# Design review: a minibinder for an anti-sigma factor antagonist

The starting design is a helical minibinder of 67 residues that lies against an anti-sigma factor antagonist from Eubacteriales, mainly through its first and third helices. All structures and binding effects described here are computed, not measured.

Target sequence: MAKTEKQEEQADQENQANRPVRLLLHENTLTAVISGEIDHHSACEIREIIDMTAMRVRPEELVLDFGAVHFMDSSGVGLILGRCKMMEIWHGHVTIQNMPQKLERIVSLAGLHELCEFRKVDVKHESAE

Starting binder sequence: QAPEKVIPFYKRWAAEVAGKSKELTDALLELIGVLEEAVRKGFTYKSEDKFPAAWGKVLIAADRYDQ

The two are predicted to dock like this:
């Protein structure tokens, strides 16, 4: 029992250090800060990490932050659609935050602006020291 | 925020390009089929995994049509 708990704790720390997504929970909002590239491999890991916490916490709002995403293929569309369906289970909603302009073509072609709220947070003003 | 709300958008797009690009029309119809099955059976990780291939075909066809 102690050995199993210790192994799980070590795996969680290693996953956090190498994770393509960081989770931030504040009040009724779960924010998933995604970074790097979204493809069919990383999308699998990203959705598992998000869903593990979201299914337990059942937040009112899930923010998917794309500000640090350099590349996204069509796996990102599926990731967003699936999270929208998951959030419906407890009547929550998904907000897309900081989508880079270079990724807007696939987002627009997928019709995601008709499905999700899009938001921009001005991080430069907060970091202009 | 029901993902099935994007299906009418794709159907309108397929109708707009019908008779103009068989490749793009067929890709959009395939994508619509994947989405309709996912809605009917529920969105699972297995159904989500079908989107990259179907969407990839749409993106390739759309790029060729625009050229």
């Amino acid at each position: 029992m102690a050995k199993t708990e210790k192994q799980e704790e070590q795996a969680d720390q290693e996953n956090q250090a190498n994770r393509p997504v960081r989770l931030l929970l504040h009040e009724n909002t779960l924010t998933a800060v995604i970074s790097g590239e979204i493809d069919h491999h990383s999308a699998c890991e990203i959705r598992e990490i998000i869903d593990m916490t979201a299914m337990r916490v059942r937040p009112e709002e899930l923010v998917l932050d794309f500000g640090a995403v350099h590349f996204m293929d069509s796996s990102g569309v599926g990731l967003i659609l699936g999270r929208c369906k998951m959030m419906e289970i407890w009547h929550g909603h998904v907000t897309i935050q900081n989508m880079p302009q270079k990724l807007e073509r696939i987002v627009s072609l997928a019709g995601l602006h008709e499905l999700c709220e899009f938001r921009k947070v001005d991080v430069k003003h907060e970091s202009a020291e | 925020q029901a993902p099935e709300k994007v299906i009418p958008f794709y159907k309108r797009w397929a109708a707009e390009v019908a008779g103009k690009s068989k490749e793009l029309t067929d890709a959009l119809l395939e994508l619509i089929g994947v989405l309709e099955e996912a809605v009917r059976k529920g969105f699972t990780y297995k159904s989500e995994d079908k989107f990259p291939a179907a969407w990839g075909k749409v993106l390739i066809a759309a790029d060729r049509y625009d050229q």

Binder helix 1 runs past target L81, L109, A110 and L115, while the loop residue F43 rests on target L81, G82 and K85. Helix 3 covers target S74 to G78, flanked by salt bridges to target R47 and R83 at one end and R105 at the other.

Each candidate is made from, and compared with, the reference, meaning the best design so far. Mutations always refer to the binder.

## Helix 3 and the preceding loop

Y45Q replaces a tyrosine that lies against target R47, E48 and D51 and hydrogen bonds to that aspartate. Predicted affinity decreases. The candidate has no reliable pose, but glutamine plausibly offers too little surface to stand in for the ring.

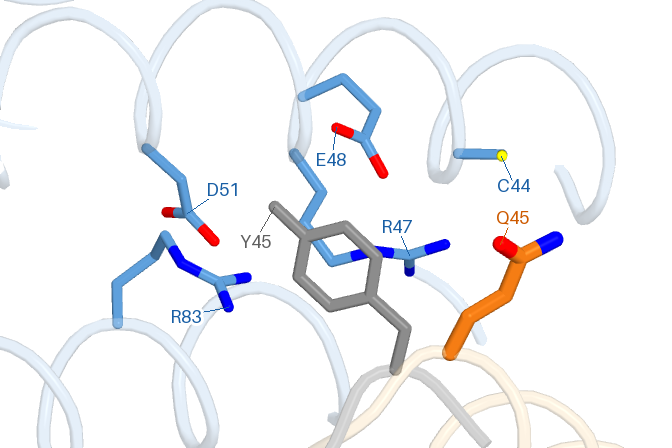
Y45Q is shown with the old side chain in gray, the new one in orange and target residues, including R47, E48 and D51, in blue. Throughout, dashed lines are the polar contacts of just the one model drawn; a bond that most other predictions lack is treated as absent in the text.

E48Q neutralizes the binder glutamate that forms salt bridges with target R47 and R83. The result is a large decrease in predicted affinity. The binder cannot be placed with confidence, suggesting that the starting design depends on this charge pairing.

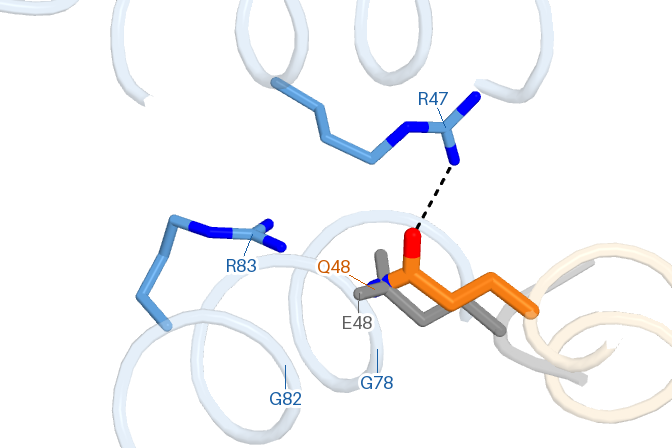
E48Q is shown beside target R47 and R83.

In the loop, F43I exchanges the ring touching target L81, G82 and K85 for a branched side chain. Predicted affinity decreases, and the pose is uncertain. Isoleucine may be too short to cover the flat patch around the target glycine.

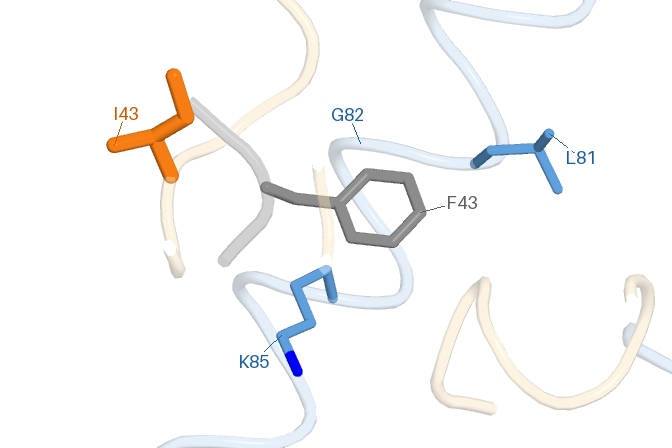
F43I is shown with target L81, G82 and K85.

## The L115 patch and the arginine pair of the target

V6F/E48G enlarges a valine that contacts target L115 and removes the side chain bridging target R47 and R83. Predicted affinity decreases sharply, with no dependable pose. Glycine gives up the charge and may loosen helix 3, though the effect of V6F cannot be separated out.

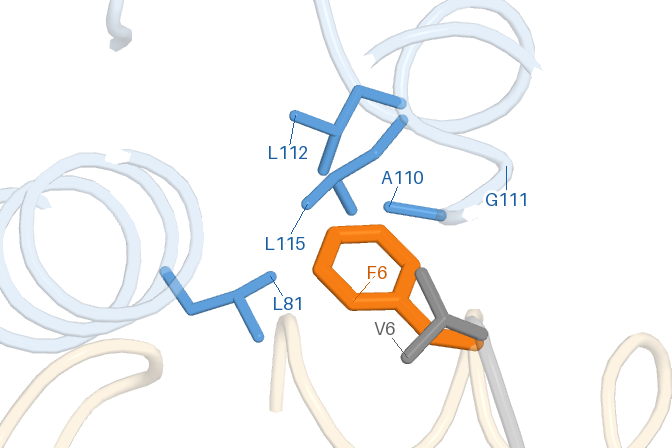
V6F, overlaid on the reference pose, is shown near target L81, G111 and L115.

E48L puts a hydrophobic residue in place of the same bridging glutamate. Predicted affinity decreases, though less than with glutamine. The binding geometry is unresolved; leucine's helix preference or nonpolar surface might partly offset the lost charge.

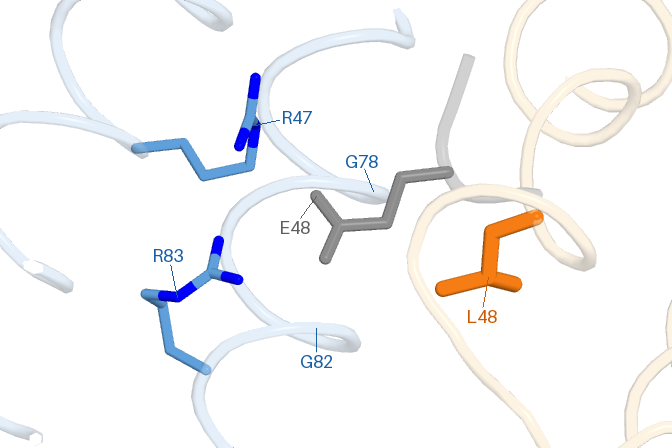
E48L is shown with target R47, G78, G82 and R83.

V6L lengthens the helix 1 side chain that touches target L115. Predicted affinity increases greatly, and this candidate becomes the reference. Leucine keeps that contact and also reaches target L81 and G111, probably filling hydrophobic space that valine leaves open.

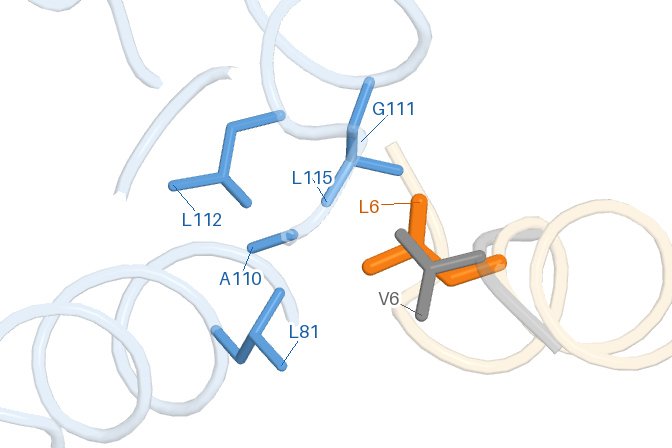
V6L is shown among target L81, G111 and L115.

## The middle of helix 3 and the N-terminus

F9S/W55R replaces two aromatics: F9 contacts target G111 and E114, while W55 contacts target S74, V77, L109 and A110. Predicted affinity decreases steeply, and no trustworthy pose emerges. Losing the phenyl ring or bringing a charge onto a largely nonpolar surface could each be responsible.

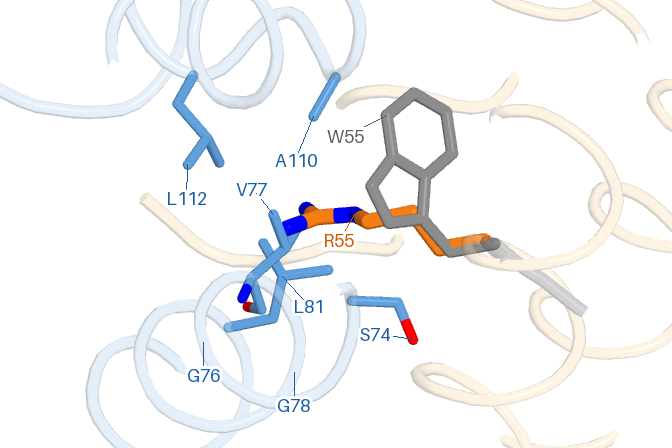
W55R, overlaid on the reference pose, is shown near target S74, V77 and A110.

Q1S/W55L shrinks that tryptophan and also the terminal glutamine, which touches target C84, H93, V94 and L115 and hydrogen bonds to the V94 backbone. Predicted affinity increases, so both mutations join V6L in the reference. S1 only grazes target K85 and E88, L55 retains target S74 and V77, and binder F9 gains target L109. The smaller residue at 55 may let helix 1 settle better, but neither mutation can take the credit alone.

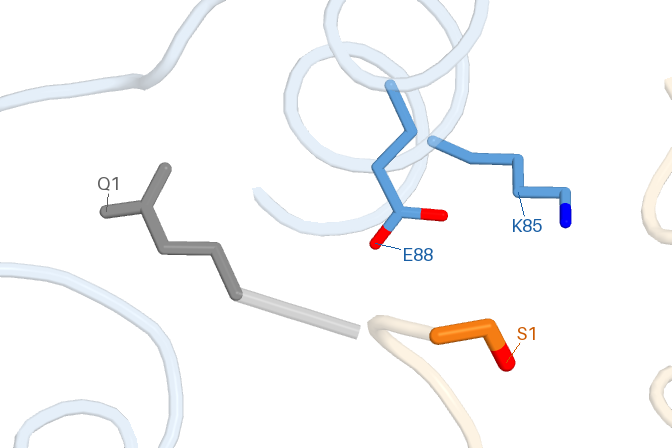
Q1S is shown near target K85 and E88, with the previous binder overlaid on the new pose.

## Helix 1 and the surface around target L109

W13V/L35I alters a tryptophan resting on target L109 and a helix 2 leucine that just reaches target L81. Predicted affinity decreases. Neither new residue holds a steady target contact, and binder L6 and F9 lose target L81 and L109, respectively. The tryptophan may support its neighbors' packing, although L35I could contribute.

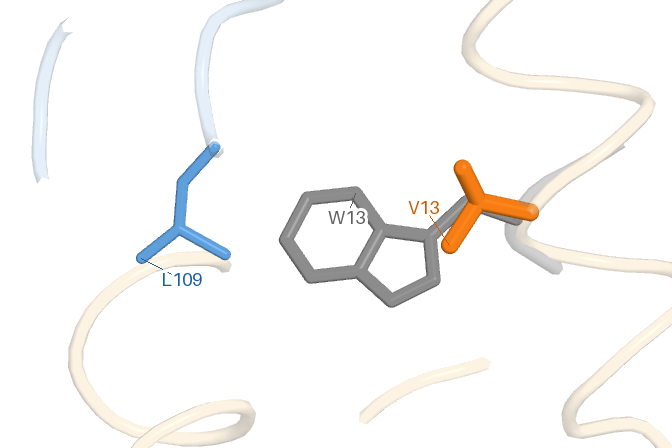
W13V is shown next to target L109.

F9E puts an acid in place of the ring lying across target L109, G111 and E114. A large decrease in predicted affinity follows. E9 finds no stable partner and the binder shifts, probably because glutamate covers nonpolar surface poorly and shares the charge of target E114.

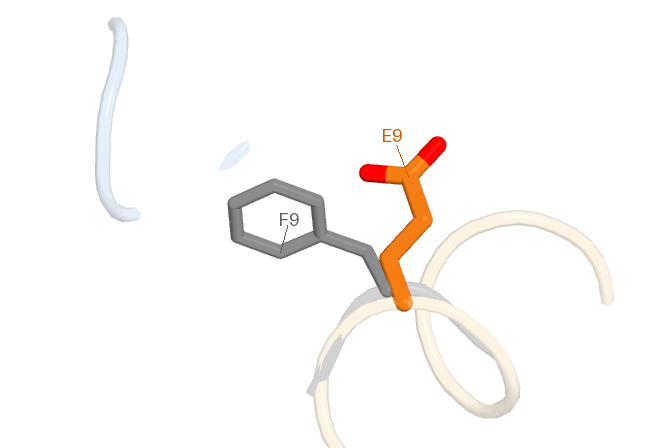
F9E is shown with the previous binder overlaid on the new pose and no target residue close enough to draw.

S1Q/F9A restores glutamine at the lightly engaged terminus and removes the same ring. Predicted affinity again decreases sharply. Q1 recovers its hydrogen bond to target V94, while A9 merely brushes target E114. Given the F9E result, the missing ring is the likelier cause.

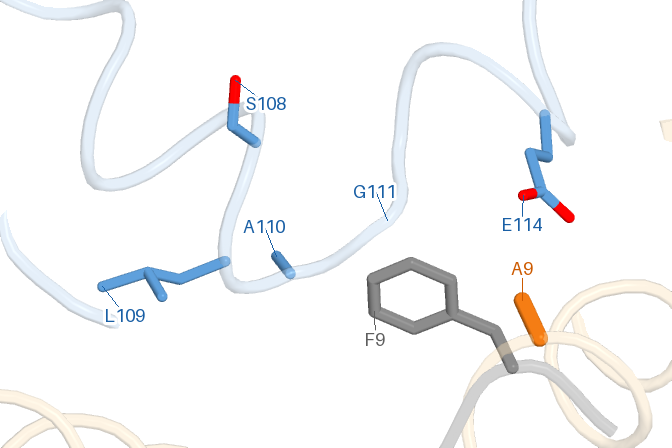
F9A is shown with target L109, A110, G111 and E114.

## The helix 3 face around target G78

F51H introduces a smaller, polar ring where phenylalanine covers target V77, G78 and L81. Predicted affinity decreases greatly. Histidine still touches target V77 and L81, so the contacts change little; the cost may lie in burying its polar nitrogens and uncovering the glycine.

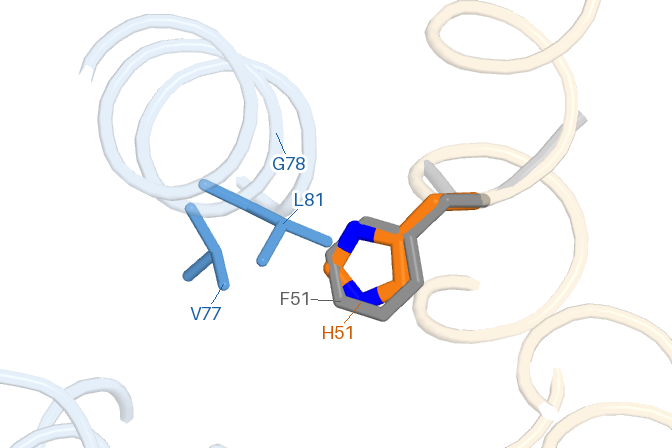
F51H is shown against target V77, G78 and L81.

E48Q, now in the reference carrying Q1S/V6L/W55L, again removes the charge paired with target R47 and R83. Predicted affinity is essentially unchanged, and the reference keeps glutamate. Q48 lies against target R47 and hydrogen bonds to it, although binder D49 loses its salt bridge there. Better packing elsewhere may make the charge less necessary than in the starting design.

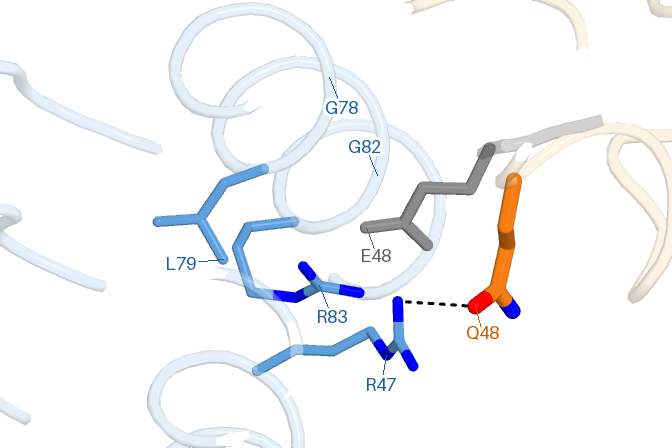
E48Q is shown with target R47, G78 and R83.

P52T replaces a proline that touches target S74 and S75 and makes a backbone hydrogen bond to the former. Predicted affinity increases, and the mutation is carried forward. Threonine keeps the same contacts, and binder E48 adds packing against target R47. These contacts explain little, but removing proline may relax helix 3.

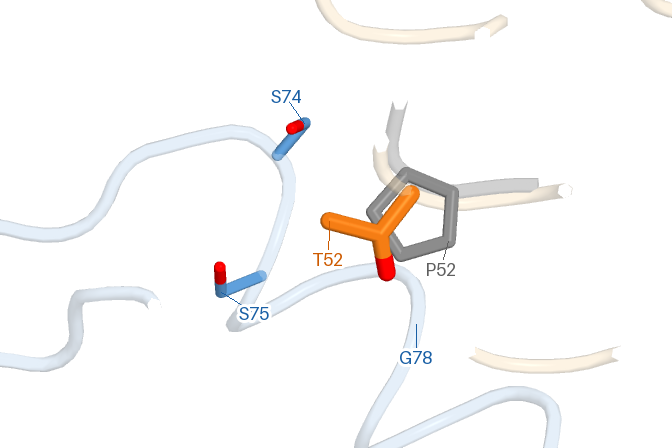
P52T is shown beside target S74, S75 and G78.

L55A trims the leucine that meets target S74 and V77. Predicted affinity holds about level, and leucine stays. Alanine scarcely reaches target S74, while binder A62 gains target L109 and binder L59 loses target I106. Bulk at position 55 appears dispensable.

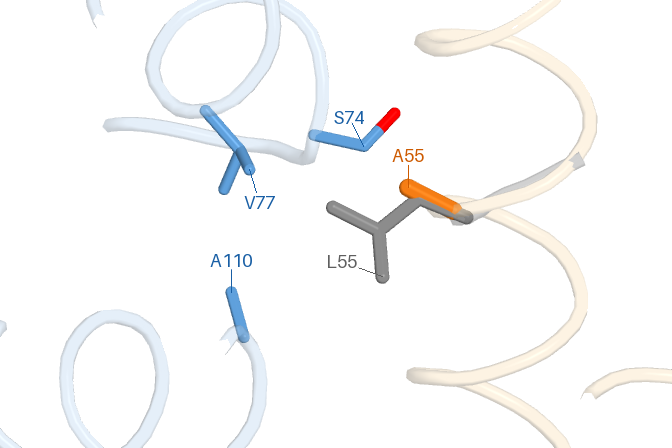
L55A is shown with target S74, V77 and A110.

A2K/E48T changes both ends of this region. A2 touches target C84 and hydrogen bonds through its backbone to target E88, while binder E48 contacts target G78 and the arginine pair. Predicted affinity decreases. K2 makes only glancing contact with target E88 and L115, and T48 keeps only target G78. Lost polar contacts at either site could account for the result.

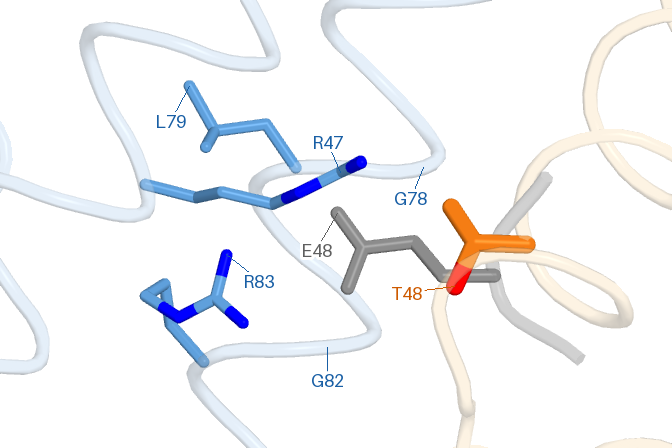
E48T is shown near target R47, G78 and R83.

## The interface as a whole

The best design is Q1S/V6L/P52T/W55L, with a confidently modelled interface and much higher predicted affinity than the start.

Final binder sequence: SAPEKLIPFYKRWAAEVAGKSKELTDALLELIGVLEEAVRKGFTYKSEDKFTAALGKVLIAADRYDQ

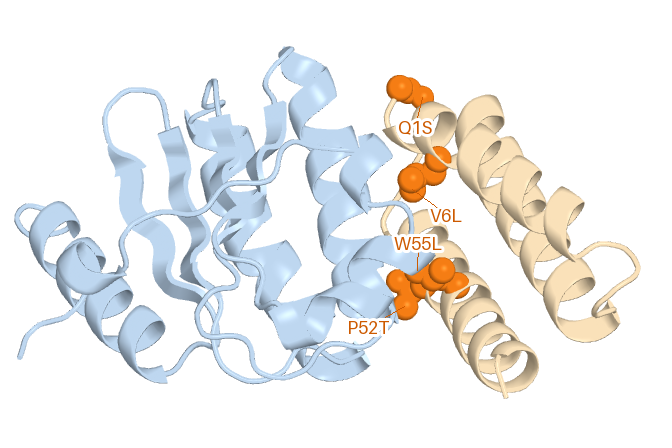
The final complex is shown with the target in pale blue, the binder in pale orange and side chains that differ from the start as orange spheres.

The predictions favor a hydrophobic center: leucine at binder position 6 reaching target L81 and L115, phenylalanine at 9 over target L109 to G111, and phenylalanine at 51 over target V77, G78 and L81. Aromatics at binder positions 43 and 45, and less certainly 13, are also preferred. Position 52 does better with threonine than proline, and 55 accepts leucine or alanine.

Around this center, glutamate at binder position 48 is the safest partner for target R47 and R83, although glutamine matches it in one improved background. Binder D63 and D66 pair with target R105 but remain untested. The predictions argue against polar or small replacements for binder F9, a polar ring at 51 and, with weaker evidence, arginine at 55 or glycine at 48.